Student: The target is a periplasmic protein from Helicobacter, with this sequence: MCTGLLAESNPFESKSDKELIDMAGKVVPNQVPDYKMELYKRTKKMKPEQRKKFYEKVMASADKNTANMTMEDFGKRMEAIHAAMKARIAKMTRAQFKASGLFWDRGPHGPGCPCDHGPHGDHKPPHPHD

The starting antibody Fv, numbered sequentially along each chain, is: VH: EVQLVQSGAEVKKPGESLKISCKGSGYGDDDPNTGWVRQMPGKGLEWMGIINWYNFMARYSPSFQGQVTISADKSISTAYLQWSSLKASDTAMYYCARISIELGVGGVFQYWGQGTLVTVSS VL: QSVLTQPPSVSGAPGQRVTISCTGSSSLTRKSDDVHWYQQLPGTAPKLLIYGNKNRPSGVPDRFSGSKSGTSASLAITGLQSEDEADYYCQSEDYFLGLFVFGGGTKLTVL

Backbone model:
């Protein structure tokens, strides 16, 4: 018996760190949960300073890759990602959620993302494991 | 049992610096977000910002960006809210709160500190 | 930016039903955002009352219920009791901007 929630392979397992960084902001919304889980798997072994630098690179790449989207298309992307995240988490047991690393990440961007500037000039973890 | 215990009330003058604290207990290192919320006298709750304990990156409400600094010291399970130069308009109750990983839903503040009253007057 | 609008006050007699609305007001309002509710009794810190639009944490009576349709959410309190007299806040997250937003709050008076 196999749960559909933990379907087969994570499509990002074979990617290098550089490839993962370079694709930030371009991941198809319904694959974003797997992408974030793979980032967690790689970064949880890092020292705090190394982890911070890794996520800084991810966020900078995401900003670069989305910079030319219209505000309308960007908003649609963010809603699609949000829906995909909610759907994935809803199928997890509390134990699976705690192990996933999704609890520290509250959106497509981490804390302090430059693309968080709204019209005001202005800018997630966690979710509970149930 | 999760607890958030905040530092005591402060009476300050405009222009002074201040750092208030929020010490947590009863949860593991893997619950990474502490937020700060301001409540001005007789007013509602305002989200100020949040810090991620996994990567120590902070996010701020636009209204508070550049006005305060949020930080944390993981070795003593303590988050901080800091002003370099207080104004009389900073007089308020300040709450820390943690996002619960137990509920399976992000963006919800399940655990709250008791609050720290900051009074700034000449 | 996103604003969550609540009525400033509501009132009801003991045993009655009251509702408190929470409505998004921005053109970029987060249509899929969950809404959470907090109770703040006088002189105390806020306490989580409803999460994920409709779920009650352990220890919250079932006379409290939440719902959401589009950008509008509602907290309902049935069997109103004097200890329900408090301020109530809705809260959501603006995933577009990575921000948390509280409503302005609603003072419930029990007549």
């Amino acid at each position: 018996m196999c749960t559909g929630l933990l379907a087969e392979s994570n499509p990002f397992e074979s990617k290098s760190d550089k490839e993962l960084i370079d694709m930030a902001g371009k991941v198809v919304p319904n694959q974003v949960p797997d992408y974030k889980m793979e980032l967690y798997k790689r970064t949880k072994k890092m020292k705090p300073e190394q982890r911070k630098k890794f996520y800084e690179k991810v966020m900078a790449s995401a900003d670069k890759n989305t910079a030319n989207m219209t505000m309308e298309d960007f908003g649609k992307r963010m809603e699609a990602i949000h829906a995909a995240m909610k759907a994935r988490i809803a199928k997890m047991t509390r134990a699976q959620f705690k192990a996933s690393g999704l609890f520290w990440d509250r959106g497509p961007h981490g804390p302090g993302c430059p693309c968080d500037h709204g019209p005001h000039g202005d800018h997630k973890p966690p979710h509970p494991h149930d | 049992e999760v607890q958030l215990v905040q530092s005591g009330a402060e009476v300050k003058k405009p222009g002074e610096s201040l750092k208030i604290s929020c010490k947590g207990s009863g949860y593991g290192d893997d619950d990474p977000n502490t937020g700060w919320v301001r409540q001005m006298p007789g007013k509602g709750l305002e989200w100020m910002g949040i810090i991620n304990w996994y990567n120590f990156m902070a996010r701020y409400s636009p209204s508070f960006q550049g006005q305060v600094t949020i930080s944390a010291d993981k070795s003593i399970s303590t988050a901080y809210l800091q002003w370099s130069s207080l104004k009389a308009s900073d007089t308020a109750m300040y709450y820390c709160a943690r996002i619960s990983i137990e509920l399976g839903v992000g963006g919800v503040f399940q655990y709250w500190g008791q609050g720290t009253l900051v009074t700034v007057s000449s | 930016q996103s604003v969550l609008t609540q009525p400033p006050s509501v009132s009801g007699a003991p045993g009655q039903r009251v509702t408190i609305s929470c409505t998004g007001s921005s053109s970029l309002t987060r249509k899929s955002d969950d809404v959470h509710w907090y109770q703040q009794l006088p002189g105390t810190a806020p306490k989580l009352l409803i999460y994920g639009n409709k779920n009650r944490p352990s220890g919250v009576p079932d006379r409290f219920s939440g719902s959401k349709s589009g950008t509008s959410a509602s907290l309902a309190i049935t069997g109103l009791q004097s200890e329900d007299e408090a301020d109530y806040y809705c809260q959501s997250e603006d995933y577009f901007l990575g921000l948390f937003v509280f409503g302005g709050g609603t003072k419930l008076t029990v007549l």

Every structure and binding outcome here is a computed prediction, and none comes from an assay.

Is binding to the target diminished in the VL Phe100Tyr mutant?

Tutor: No, it is predicted to be about the same, so the starting design remains the incumbent, the best so far. VL Phe100 rests against target Arg106, whereas tyrosine finds no stable contact and the pose shifts. The contacts don't explain why that loss is tolerated.

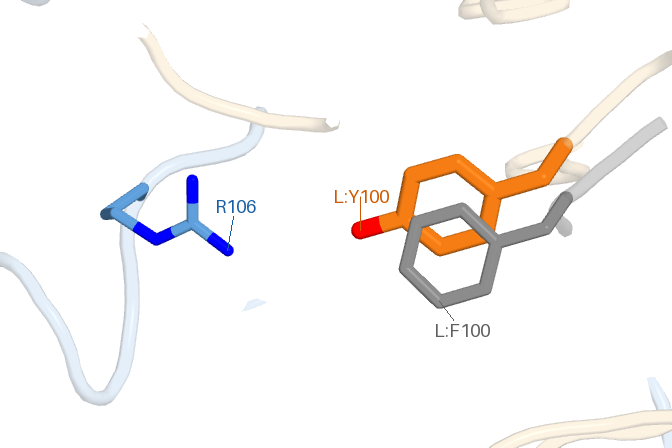
VL Phe100Tyr beside target Arg106, with the old side chain gray, the new one orange and the target blue. Throughout, dashed lines are the polar contacts of just the one model drawn; only those that persist from model to model count as bonds in the text.

Student: Would VL Glu93Tyr be a step backward?

Tutor: No, the prediction is more like standing still, and the incumbent stays. A salt bridge to target Arg106 gives way to packing on target Pro108. In the altered pose, VH Arg59 forms a salt bridge with target Asp116, which may compensate.

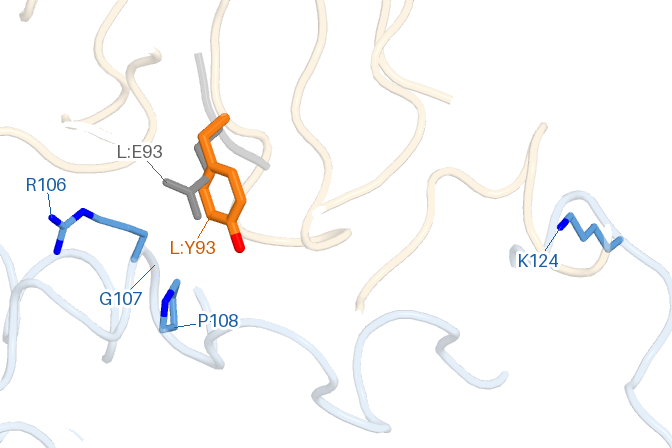
VL Glu93Tyr with target Arg106, Gly107, Pro108 and Lys124.

Student: Say whether VH Trp53Phe hurts or helps binding.

Tutor: It helps predicted binding, and this mutant becomes the incumbent. Tryptophan has no lasting target contact, while phenylalanine grazes target Trp104. The smaller ring may let the binder settle differently: the pose moves, and VL Ser32 gains a backbone hydrogen bond to target Glu79.

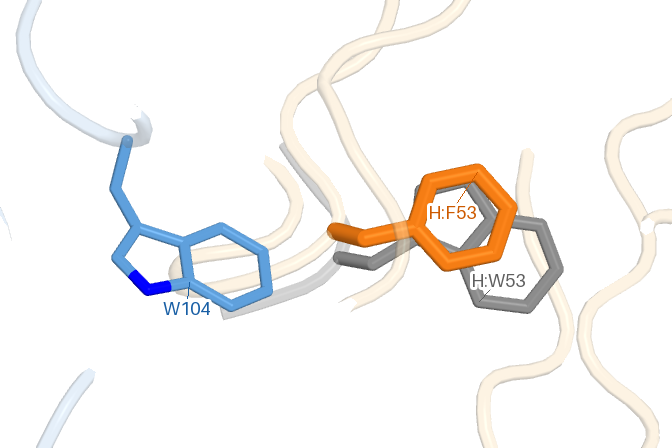
VH Trp53Phe with target Trp104.

Student: Does VH Asp30Ser weaken or strengthen binding?

Tutor: It weakens modelled binding, so aspartate stays. VH Asp30 lies against target Phe103 and Trp104, but the shorter serine only brushes the latter. VL Ser32 also loses its hydrogen bonds to target Glu79, so the cost may be spread over both chains.

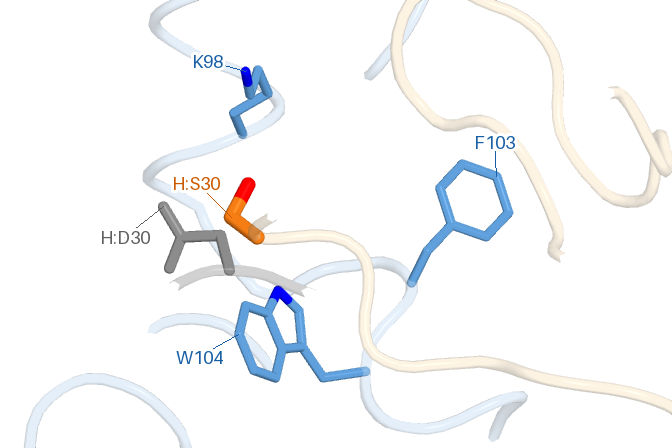
VH Asp30Ser with target Lys98, Phe103 and Trp104.

Student: Is binding diminished in the VL Asp34Gln mutant?

Tutor: Yes, computed binding is diminished, and the swap is dropped. Aspartate forms a salt bridge with target Lys86, while neutral glutamine holds no steady contact. Losing that charge pair probably matters, even though VL Arg30 gains one with target Glu79 as the pose changes.

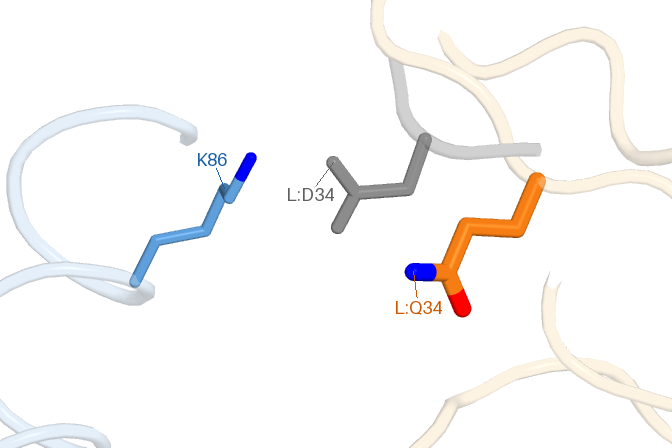
VL Asp34Gln with target Lys86.

Student: Would VH Asp29Phe set this binder back?

Tutor: Yes, predicted binding worsens, and the incumbent stands. Aspartate only skims target Trp104, and the new ring finds no partner. The harm may be indirect: the binder shifts, and packing is lost between VH Asp30 and target Phe103, and between VL Ser32 and target His82.

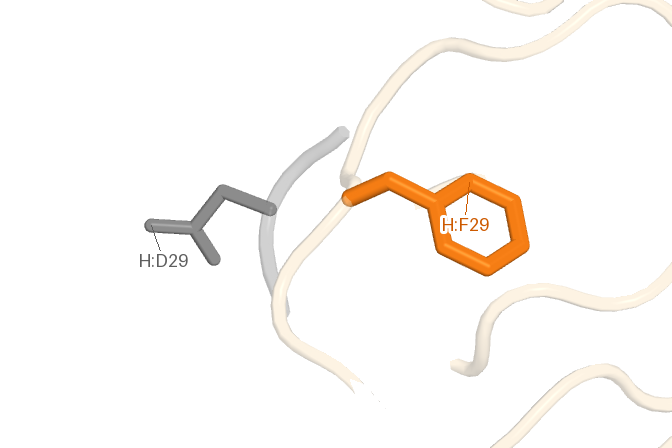
VH Asp29Phe, with the old binder overlaid on the new pose and no target residue near enough to draw.

Student: Does VH Ile101His hurt or help?

Tutor: It is predicted to hurt, so isoleucine stays. Histidine keeps isoleucine's contacts with target Lys98 and Phe103 and adds target Phe97. But the pose moves, and VH Asn52 loses its hydrogen bond to the backbone of target Trp104. Such losses elsewhere may outweigh a local gain.

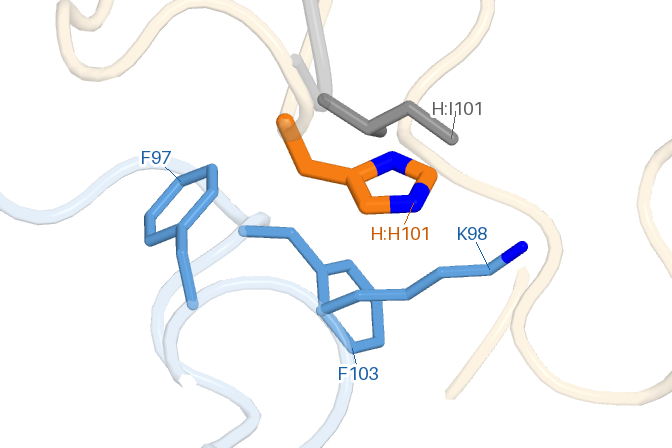
VH Ile101His with target Phe97, Lys98 and Phe103.

Student: Do VH Phe56Tyr and VH Gly106Glu together weaken or strengthen binding?

Tutor: Neither; computed binding is steady, and both swaps are left behind. Tyrosine reaches target Pro48, where the incumbent's phenylalanine has no firm contact. Glycine scarcely meets target Arg106, whereas glutamate forms a salt bridge with it and leans on target Ile89. Lost packing by VH Asp30 and Arg59 may offset these gains.

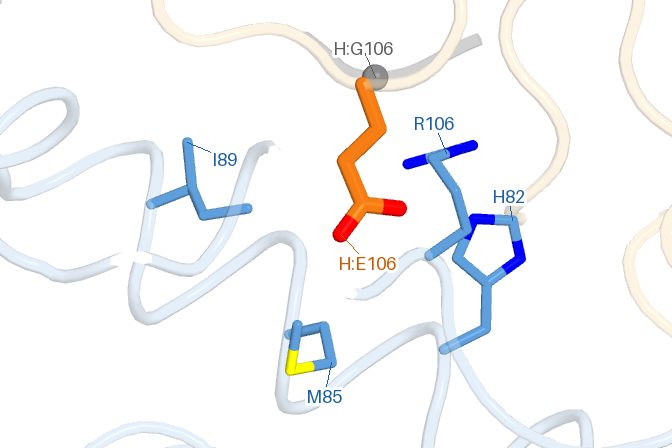
VH Gly106Glu with target His82, Met85, Ile89 and Arg106.

Student: Is binding diminished with VH Tyr54Asn plus VH Gly107Asp?

Tutor: No, it is predicted to be enhanced, and both swaps enter the incumbent. Tyrosine contacts target Tyr40, Thr43, Lys44, Arg51, Tyr55 and Trp104. The smaller asparagine packs against just target Tyr40 and Trp104, with a backbone hydrogen bond to target Arg51. VH position 107 only grazes target Arg106, before and after. The contacts offer no clear explanation, and neither swap can be credited alone.

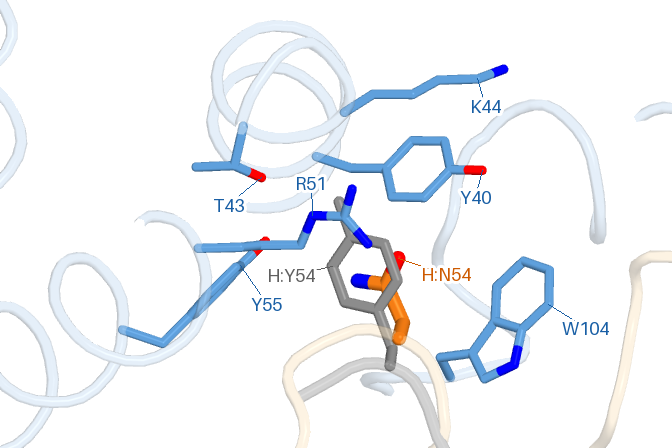
VH Tyr54Asn with target Tyr40, Thr43, Lys44, Arg51, Tyr55 and Trp104.

Student: Would VH Met57Ser be a step backward?

Tutor: Yes, binding is expected to worsen, so methionine is kept. Its long, flexible side chain lies across target Tyr55, Glu56 and Met59. Serine instead hydrogen-bonds to the backbone of target Gly112, apparently a poor substitute for that packing.

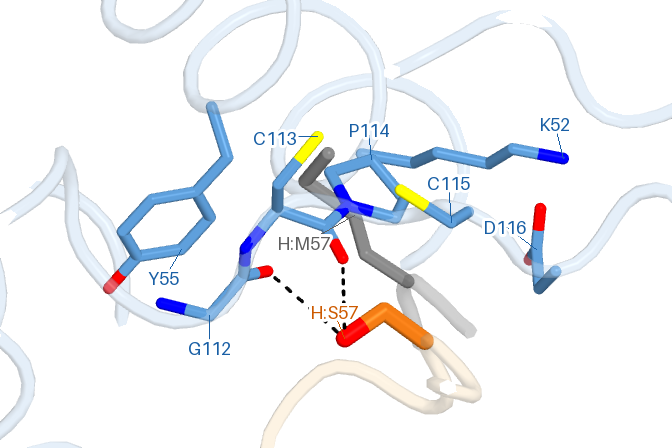
VH Met57Ser with target Lys52, Tyr55 and Gly112 through Asp116.

Student: Say whether VH Ile101Phe hurts or helps.

Tutor: Neither, by the prediction, and the incumbent is unchanged. Both side chains sit against target Lys98 and Phe103, with phenylalanine trading target Phe97 for Arg94. Alongside histidine's result in an earlier incumbent, this suggests that nonpolar character matters more here than exact shape.

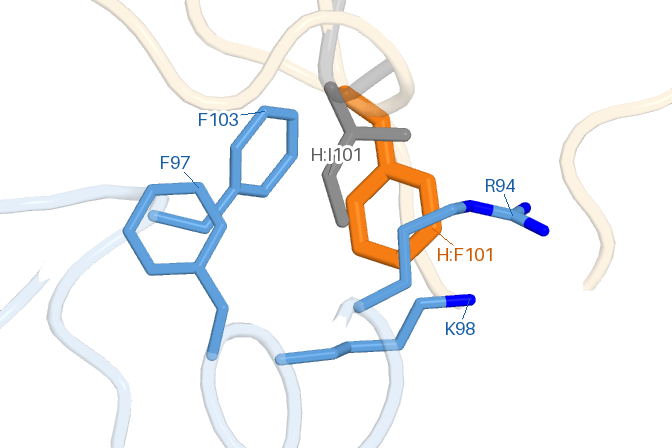
VH Ile101Phe with target Arg94, Phe97, Lys98 and Phe103.

Student: Does VH Asn55Asp weaken or strengthen binding?

Tutor: It weakens predicted binding and is set aside. Asparagine rests on target Tyr55, while aspartate only brushes target Arg51, Pro111 and Gly112. Neighbouring VH Phe56 and Met57 lose packing too. Since the two side chains are similar in size, the added charge is a plausible cause.

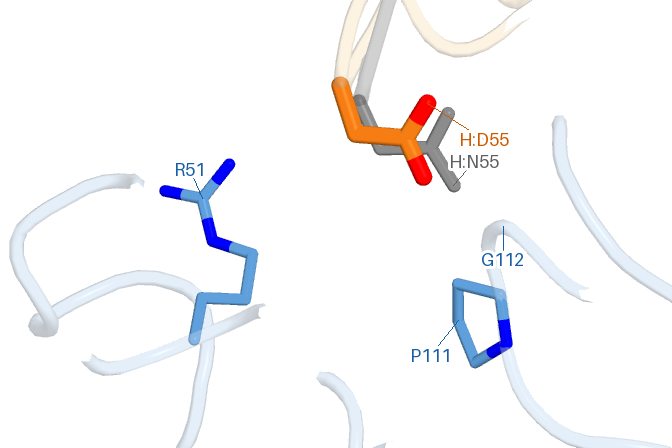
VH Asn55Asp with target Arg51, Pro111 and Gly112, the old binder overlaid on the new pose.

Student: Is binding diminished in the VH Gly104Val mutant?

Tutor: No, modelled binding is enhanced, making this the incumbent. Glycine grazes target Ile89, and valine adds only faint contact with target Phe97 and Arg106. Nearby, though, VH Glu102 gains a salt bridge to target Arg94, and both it and VH Ser100 gain backbone hydrogen bonds to target Arg106. Branched valine restricts the backbone and may hold the loop in a suitable shape.

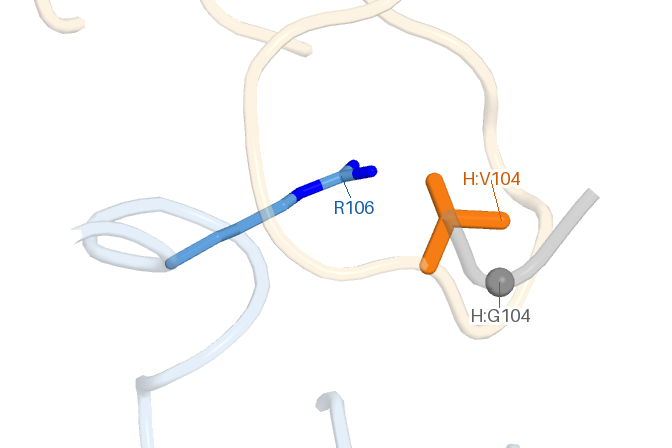
VH Gly104Val with target Arg106.

Student: Would VH Phe53Trp be a step backward for binding?

Tutor: Yes, predicted binding worsens, so phenylalanine stays. Either ring makes only glancing contact with target Trp104, and the pose holds, so the contacts don't explain the difference. Still, phenylalanine now outranks tryptophan in two backgrounds.

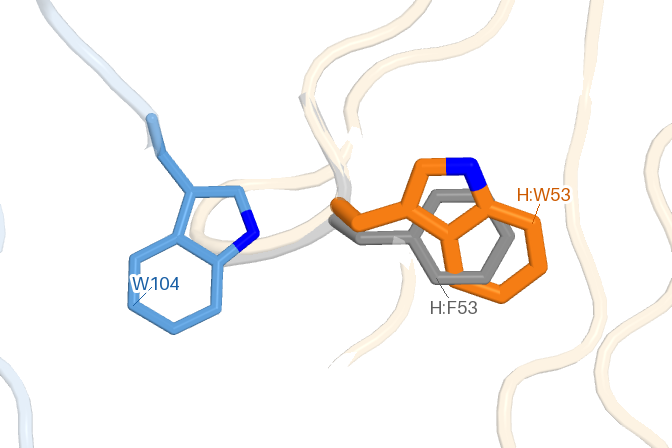
VH Phe53Trp with target Trp104.

Student: Does VH Asn52Tyr hurt or help?

Tutor: It hurts predicted binding badly and is not kept. Asparagine hydrogen-bonds to the backbone of target Trp104, whereas tyrosine lies against target Pro111, and VH Asn54 loses its packing on target Tyr40. A bulky ring probably cannot replace the short amide's precisely placed bond.

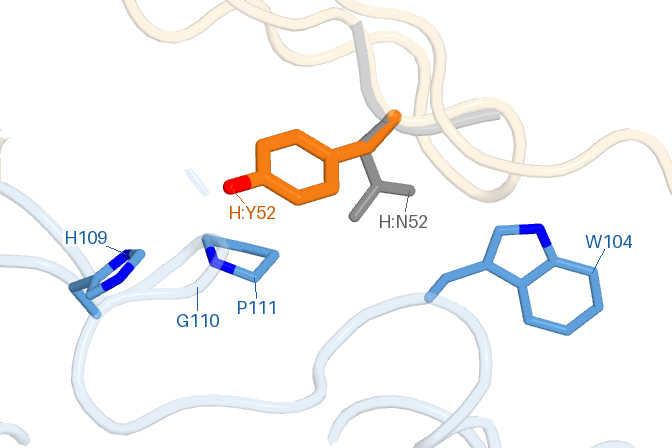
VH Asn52Tyr with target Trp104, His109, Gly110 and Pro111.

Student: Do VH Asn55Glu and VL Leu97Tyr together weaken or strengthen binding?

Tutor: They greatly weaken computed binding, and the incumbent stands. Glutamate keeps asparagine's contact with target Tyr55 and adds target Arg51. Leucine only skims target His109 and Cys115, while tyrosine meets target Met59, Pro125 and Pro126 and hydrogen-bonds to target Asp63. Yet in the shifted pose, VH Asp31 and Asn52 lose their hydrogen bonds to target Trp104. That may explain the drop, though neither swap can be blamed alone.

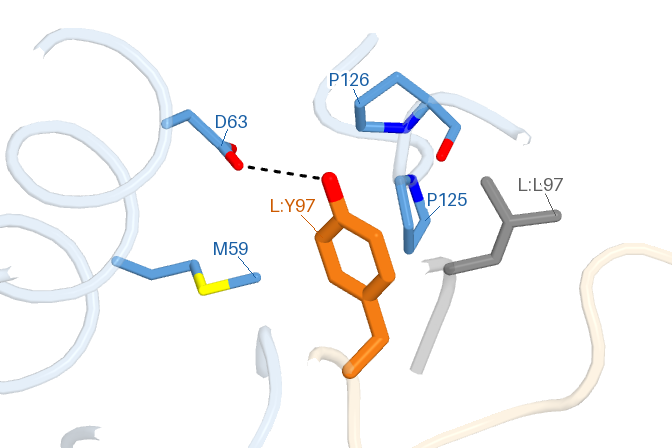
VL Leu97Tyr with target Met59, Asp63, Pro125 and Pro126, the old binder overlaid on the new pose.

Student: Which design ranks highest overall?

Tutor: The one carrying VH Trp53Phe, Tyr54Asn, Gly104Val and Gly107Asp, with VL unchanged. It is predicted to bind far better than the start, with a confidently modelled interface. Its sequence is: VH: EVQLVQSGAEVKKPGESLKISCKGSGYGDDDPNTGWVRQMPGKGLEWMGIINFNNFMARYSPSFQGQVTISADKSISTAYLQWSSLKASDTAMYYCARISIELVVGDVFQYWGQGTLVTVSS VL: QSVLTQPPSVSGAPGQRVTISCTGSSSLTRKSDDVHWYQQLPGTAPKLLIYGNKNRPSGVPDRFSGSKSGTSASLAITGLQSEDEADYYCQSEDYFLGLFVFGGGTKLTVL

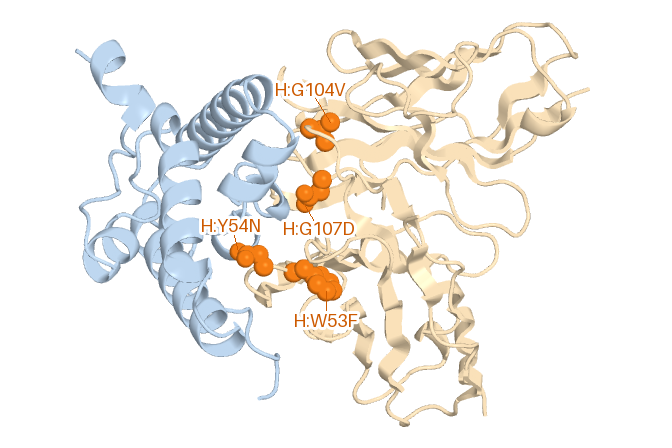
The whole final complex, with the target pale blue, the binder pale orange and side chains that differ from the start as orange spheres.

Student: What does this target want from a binder?

Tutor: The predictions favor hydrogen bonds to target Trp104 from VH Asp31, Asn33 and Asn52, with a compact amide at VH 52. They favor nonpolar packing by VH Met57 across target Tyr55, Glu56 and Met59, and by isoleucine or phenylalanine at VH 101 against target Phe103. VH Leu103 and Val105 and VL Tyr95 and Phe96 add further packing, though no mutant tests them.

Salt bridges join VH Asp30 to target Lys98, VH Glu102 to target Arg94, VL Asp34 to target Lys86, and VL Arg30 to target Glu79. Positions with little direct contact count too: phenylalanine is preferred at VH 53 and valine at VH 104. VH Asn54 and Asp107 are supported only as a pair.

The predictions argue against tyrosine at VH 52 above all other single swaps, and against combining VH Glu55 with VL Tyr97. They also disfavor VH Phe29, Trp53, Asp55, Ser57 and His101, and the neutral replacements tried for VH Asp30 and VL Asp34. Extra contacts at one position seem to be worth little when they cost the hydrogen bonds to target Trp104.